# Mutations in a minibinder against a bacterial protein tyrosine phosphatase

A tyrosine flanked by prolines marks the site studied here on a bacterial protein tyrosine phosphatase. It lies in a surface loop beside a short, acidic helix, and a 78-residue minibinder is designed to span both. All structures and binding outcomes below are computed predictions, with no experimental measurement behind them.

Target sequence: MAERVRPRVLFLCTHNAGRSQMAMGYFAHLAGDRASVFSGGSEPAAQVNPAAVAAMAEVGIDIAHARPRRWTDAIVEAADVVVSMGCGDTCPYFPGKRYENWDLADPAGLGVDAVRPIRDDIERRVRVLLAELGLSPASG

Starting binder sequence: QTFEITARFVKEYLERARKAGLLDEKAEEILRRIYEALKRGEKKGRLIVNDNRVKMKFPGFNIIFPASERERLLELAQ

In the starting model, that tyrosine, target Y93, is surrounded by binder residues L23, D24, A27 and F61. Binder strand 4 runs along the target loop, with N62 and I64 making backbone hydrogen bonds to Y93. From strand 3, binder R53 and K55 form salt bridges with target E77 and D73, respectively.

Mutations always refer to the binder. Each variant is built on and compared with the current lead, initially the starting design, and its mutations are carried forward only if it ranks higher.

## 1. L22N

The L22N variant is predicted to be a worse binder than the current lead. Binder L22, in a loop, rests against target G96 and shares a backbone hydrogen bond with it. The variant cannot be placed confidently on the target. Asparagine could keep the backbone bond, so the likelier cost is the loss of a nonpolar side chain to cover the glycine.

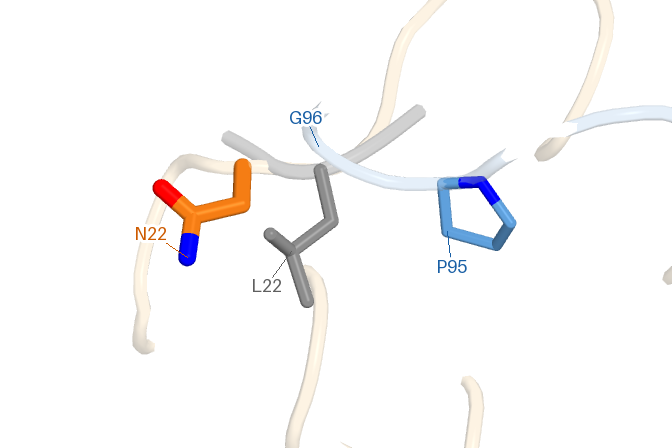
L22N near target P95 and G96, laid onto the earlier pose, with the old side chain gray, the new one orange and target residues blue. Each close-up shows one of several predicted models, with close polar atoms joined by dashes; the description keeps to bonds found in a majority of the models.

## 2. G60R

The model suggests that G60R lowers affinity for the target. Binder G60 sits in the loop before strand 4 and only grazes target D89. Arginine could in principle pair with that aspartate, but no reliable bound arrangement emerges. The loop may need the backbone freedom of glycine.

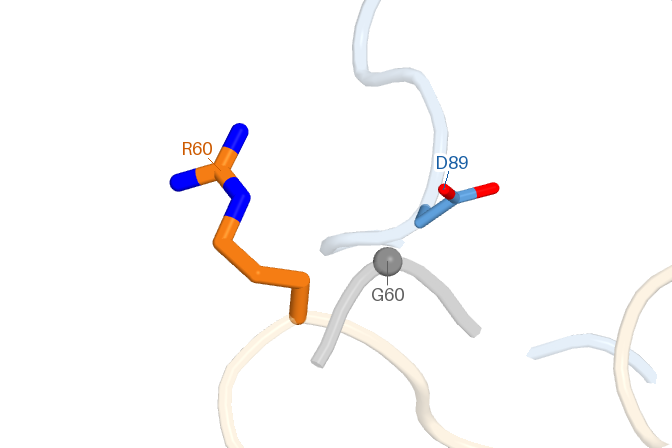
G60R beside target D89.

## 3. A27S, N62F and I64V

In terms of predicted binding, A27S, N62F and I64V together make the binder far inferior to the current lead. Binder A27, in helix 2, touches target Y93. N62 hydrogen-bonds to the backbone of target D89 and contacts P92, while I64 lies against target W71, P92 and F94. Serine adds polarity beside the tyrosine, phenylalanine removes a side-chain hydrogen bond, and valine shortens a hydrophobic contact. The pose becomes uncertain, and any of these could contribute.

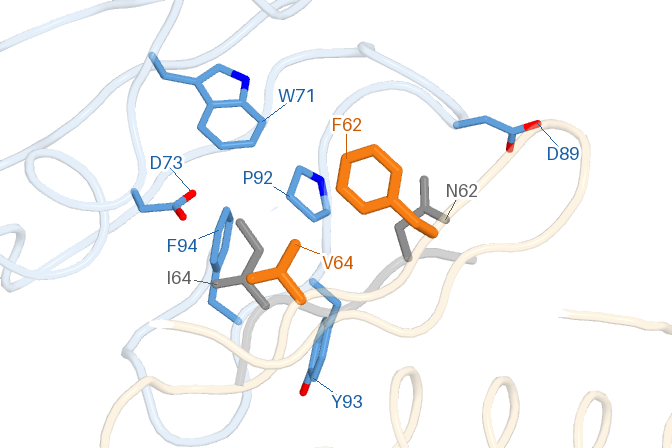
N62F and I64V laid onto the earlier pose, among target W71, D89, P92, Y93 and F94.

## 4. R33F, I63T and I64F

Given R33F, I63T and I64F, the model expects greatly diminished binding. Binder R33, in helix 2, has no stable target contact at this stage, whereas I63 rests on target P95. Threonine offers the proline less nonpolar surface, and phenylalanine at 64 may be too bulky beside target W71 and F94. With no dependable model of the complex, these effects cannot be separated.

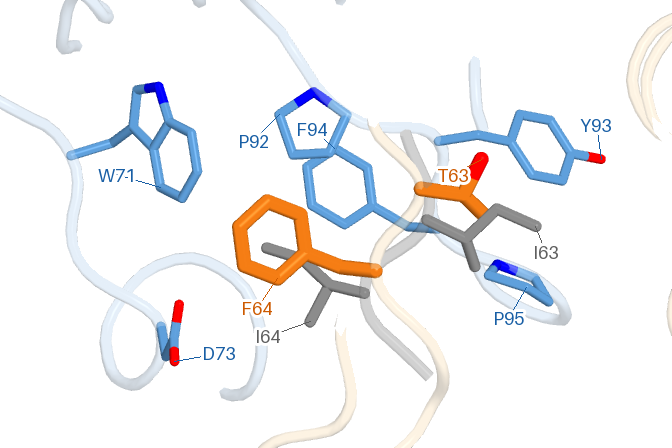
I64F and I63T laid onto the earlier pose, near target W71, P92, Y93, F94 and P95.

## 5. K55Q

With K55Q engineered into the binder, the target is expected to find it a looser partner. Binder K55 forms a salt bridge with target D73. Glutamine can donate hydrogen bonds but carries no charge, and the variant's placement is uncertain. This suggests that the charge pairing itself matters.

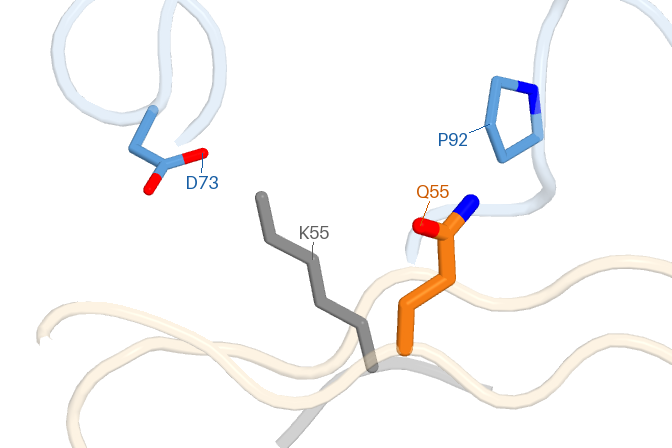
K55Q near target D73 and P92.

## 6. L22A, F61V and F65W

The variant carrying L22A, F61V and F65W loses much of its predicted affinity. Two mutations trim side chains that cover the target loop, binder L22 against target G96 and binder F61 against target Y93. The third enlarges a strand 4 residue that only brushes target P95. Lost coverage and added crowding are both plausible causes, but the binder finds no clear position from which to judge.

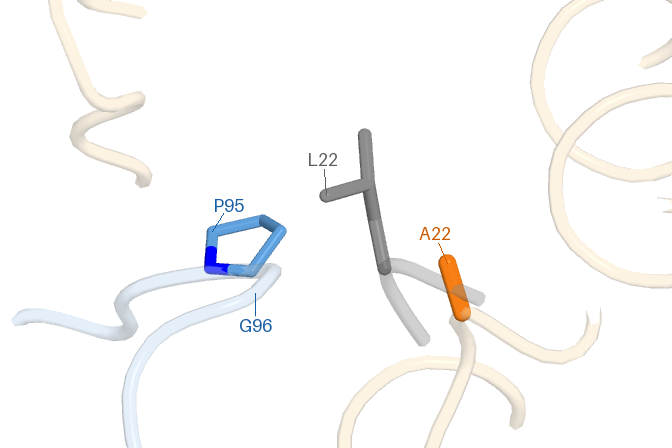
L22A near target P95 and G96.

## 7. A27L, R53K and I63K

The A27L, R53K and I63K variant is computed to be a much worse binder than the current lead. Leucine may crowd target Y93 where alanine fits. Lysine at 53 keeps the charge but lacks the broad hydrogen-bonding group that arginine offers target E77. Lysine at 63 puts a charge at a nonpolar contact with target P95. The geometry is unresolved, and no single mutation can be blamed.

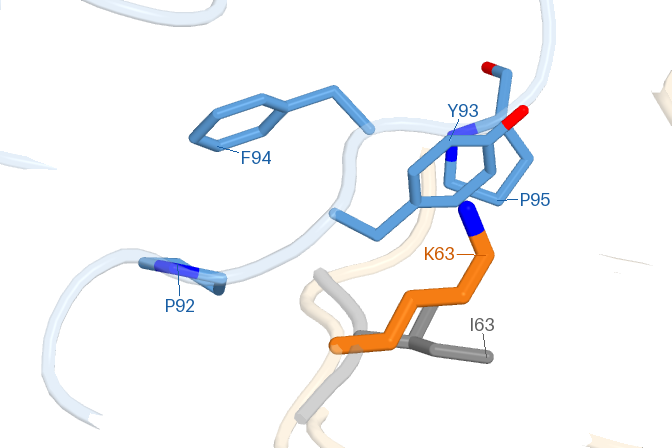
I63K laid onto the earlier pose, beside target P92, Y93, F94 and P95.

## 8. R53Y, K57S and F61K

The model suggests that R53Y, K57S and F61K leave affinity far lower than before. Tyrosine cannot reproduce the salt bridge from binder R53 to target E77, and F61K replaces an aromatic neighbor of target Y93 with a charged chain. Binder K57, in strand 3, has no lasting target contact. No trustworthy pose results, perhaps because both parts of the site are disturbed at once.

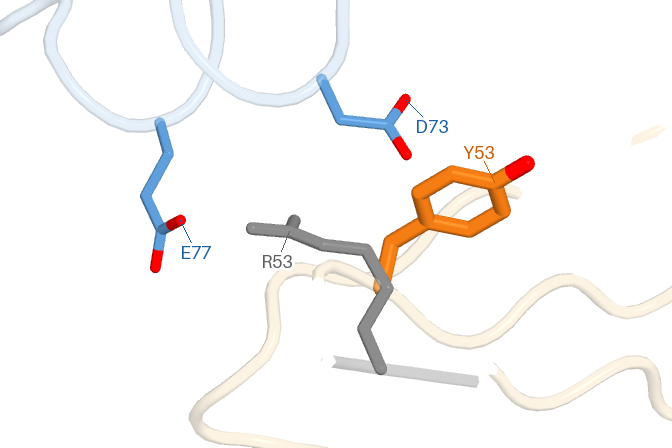
R53Y laid onto the earlier pose, facing target D73 and E77.

## 9. R53Y, K55R and G60N

R53Y, K55R and G60N presumably make the binder far inferior to the current lead in binding the target. Arginine at 55 could still pair with target D73, but the charge facing target E77 is again gone, as is the loop glycine near target D89. The docking is unreliable. Sharing R53Y with variant 8 makes that mutation a suspect without isolating it.

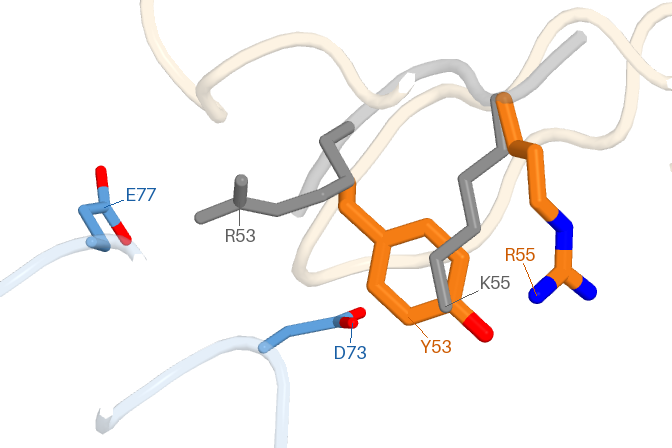
R53Y and K55R laid onto the earlier pose, facing target D73 and E77.

## 10. N62R

Given N62R, the model expects diminished binding. The compact side chain of binder N62 fits against target P92 and reaches the backbone of target D89. The variant has no well-defined bound position despite the nearby acidic residues. Arginine, like phenylalanine in variant 3, may be too large where the two backbones run together.

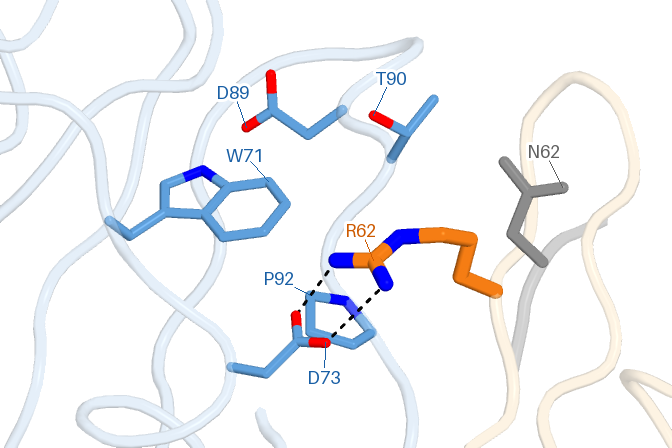
N62R among target W71, D73, D89, T90 and P92.

## 11. R53F

With R53F alone, the target is predicted to find the binder a much looser partner. Binder R53 lies against target D73 and forms a salt bridge with target E77. Phenylalanine gives these carboxylates neither charge nor hydrogen bonds, and confidence in the pose is lost. The result agrees with both R53Y variants, although variant 7 leaves open whether any positive residue would do.

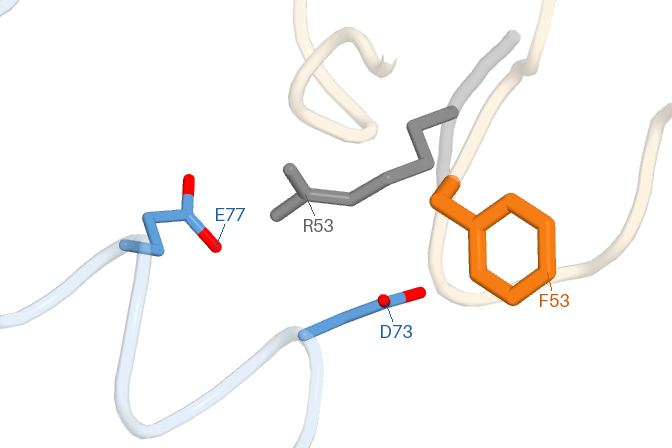
R53F laid onto the earlier pose, facing target D73 and E77.

## 12. I64K

The I64K variant suffers a large loss of predicted affinity, and its position on the target is unclear. Binder I64 sits against target W71, P92 and F94, next to its own backbone bond with target Y93. Lysine probably fails to match this nonpolar patch. Together with the valine and phenylalanine variants, this hints that shape matters too, though those carry other mutations.

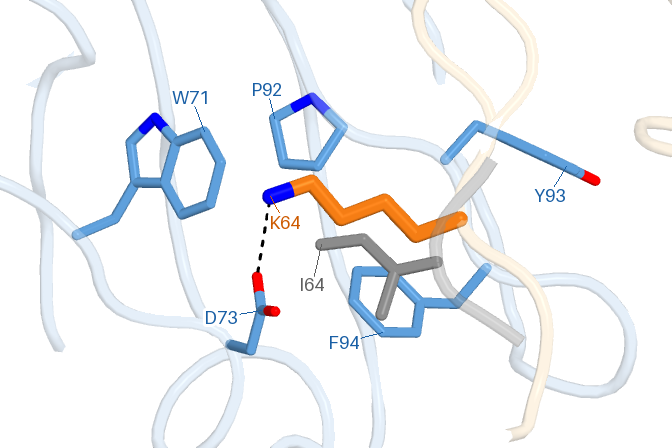
I64K among target W71, D73, P92, Y93 and F94.

## 13. A67Y

The A67Y variant is predicted to be a better binder than the current lead and replaces it. Binder A67, in helix 3, only skims target E77, and the tyrosine makes no persistent target contact.

The changes appear elsewhere. Binder L22 gains a hydrogen bond to target Y93 involving the backbone, plus contact with P95, and binder I64 reaches target D73. Binder R53 loses its contact with D73, while binder N62 loses its bond to target D89 and its contact with P92. The tyrosine may shift how the binder sits, but the contacts do not establish why this helps.

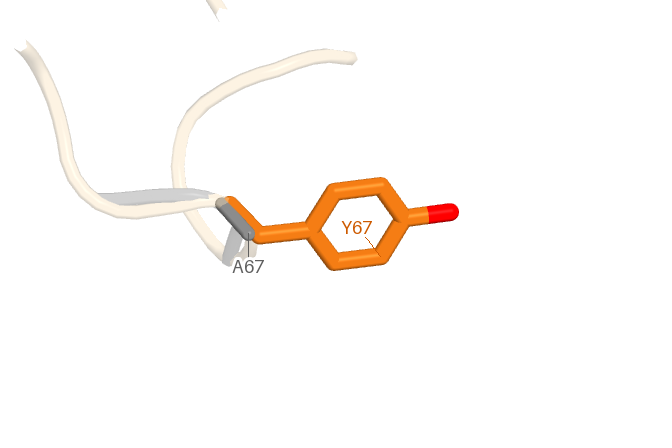
A67Y, with the old binder laid onto the new pose and no target residue close enough to draw.

## 14. D24N

The model suggests that D24N leaves affinity far below that of the current lead, which now carries A67Y. Binder D24, in the loop before helix 2, touches target Y93 and forms a hydrogen bond with it involving the backbone. Asparagine could do both, yet no convincing complex forms. Aspartate often stabilizes the start of a helix, which might matter here, but the contacts give no explanation.

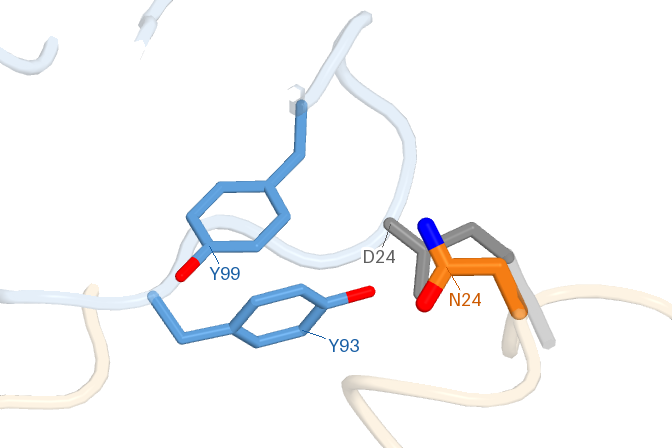
D24N near target Y93 and Y99.

## 15. Y13M

In terms of predicted binding, Y13M makes the binder far inferior to the current lead and leaves its placement in doubt. Binder Y13, in helix 1, has only marginal contact with target P95, seemingly too little to explain the loss. Its ring may instead support the binder's own fold.

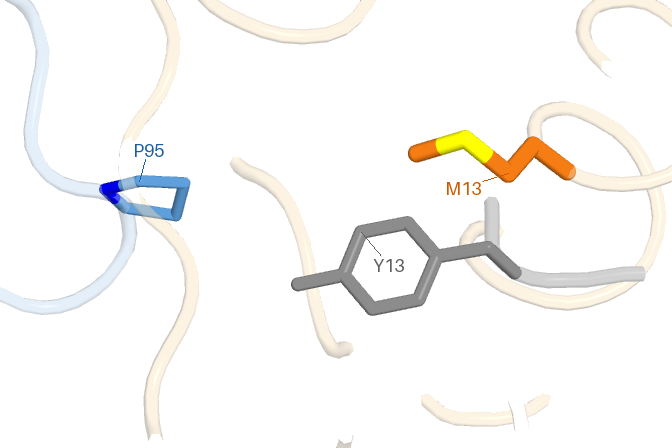
Y13M near target P95.

## 16. E12L

Given E12L, the model expects sharply diminished binding. Binder E12, also in helix 1, makes no consistent contact with the target, and the variant yields no secure pose. The interface does not account for this result. Replacing a charge with a hydrophobic side chain may affect the binder itself.

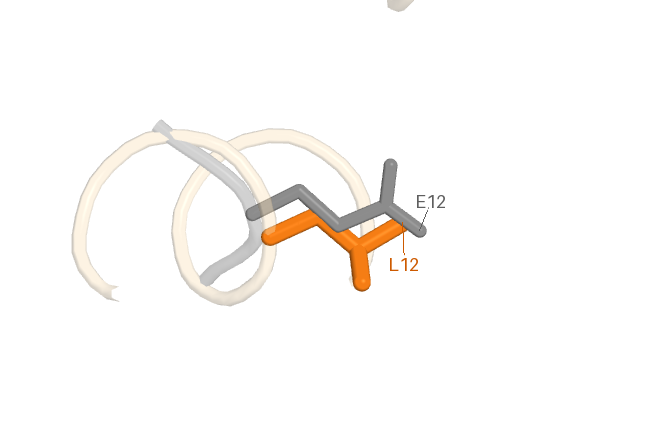
E12L laid onto the earlier pose, with no target residue close enough to draw.

## 17. D24N, P59G and I63M

With D24N, P59G and I63M, the target is expected to find the binder a tighter partner, and this variant becomes the current lead. Binder N24 keeps the aspartate's interactions with target Y93. Loop position 59 stays clear of the target as either proline or glycine. Binder M63 retains target P95 and also reaches Y93, as suits a flexible nonpolar chain.

Elsewhere, binder I30 now contacts target D89, and binder R33 forms a salt bridge with it. Binder R53 regains target D73, while binder I64 loses target P92. Because D24N alone is strongly unfavorable in variant 14, its effect appears to depend on one or both accompanying mutations. None of the three can be credited individually.

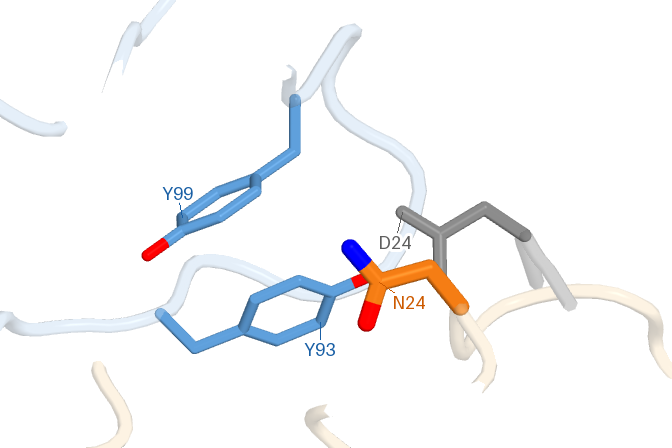
D24N near target Y93 and Y99.

## The best design

Variant 17 is the best design overall, carrying D24N, P59G, I63M and A67Y. It is predicted to bind far better than the starting design, and its interface is modelled with confidence.

Final binder sequence: QTFEITARFVKEYLERARKAGLLNEKAEEILRRIYEALKRGEKKGRLIVNDNRVKMKFGGFNMIFPYSERERLLELAQ

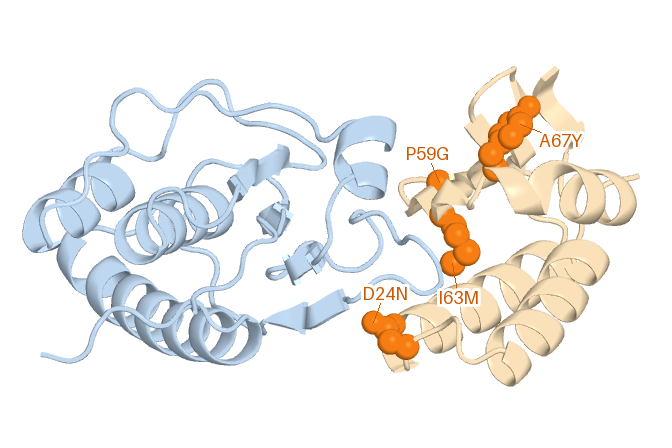
The final complex, with the target pale blue, the binder pale orange and side chains that differ from the start shown as orange spheres.

## What this target wants from a binder

The predictions favor a binder that encloses target Y93 and pairs with its backbone through binder positions 62 and 64. Around the ring, the best design uses L23, N24, a small A27, an aromatic F61 and a flexible M63. Nonpolar side chains suit the adjoining loop: binder L22 covers target P95 and G96, and binder I64 meets target V76 and F94. A compact asparagine suits position 62.

The target's acidic residues favor positive partners, with binder R53 facing E77 and binder K55 facing D73. The best design also pairs binder R33 with target D89, though that bridge is never tested alone.

The predictions argue against removing the charge at 53 or 55, placing asparagine at 22 or lysine at 64, and introducing arginine at 60 or 62. They also favor keeping binder E12, Y13 and Y67 despite little or no target contact, and using N24 only together with G59 and M63.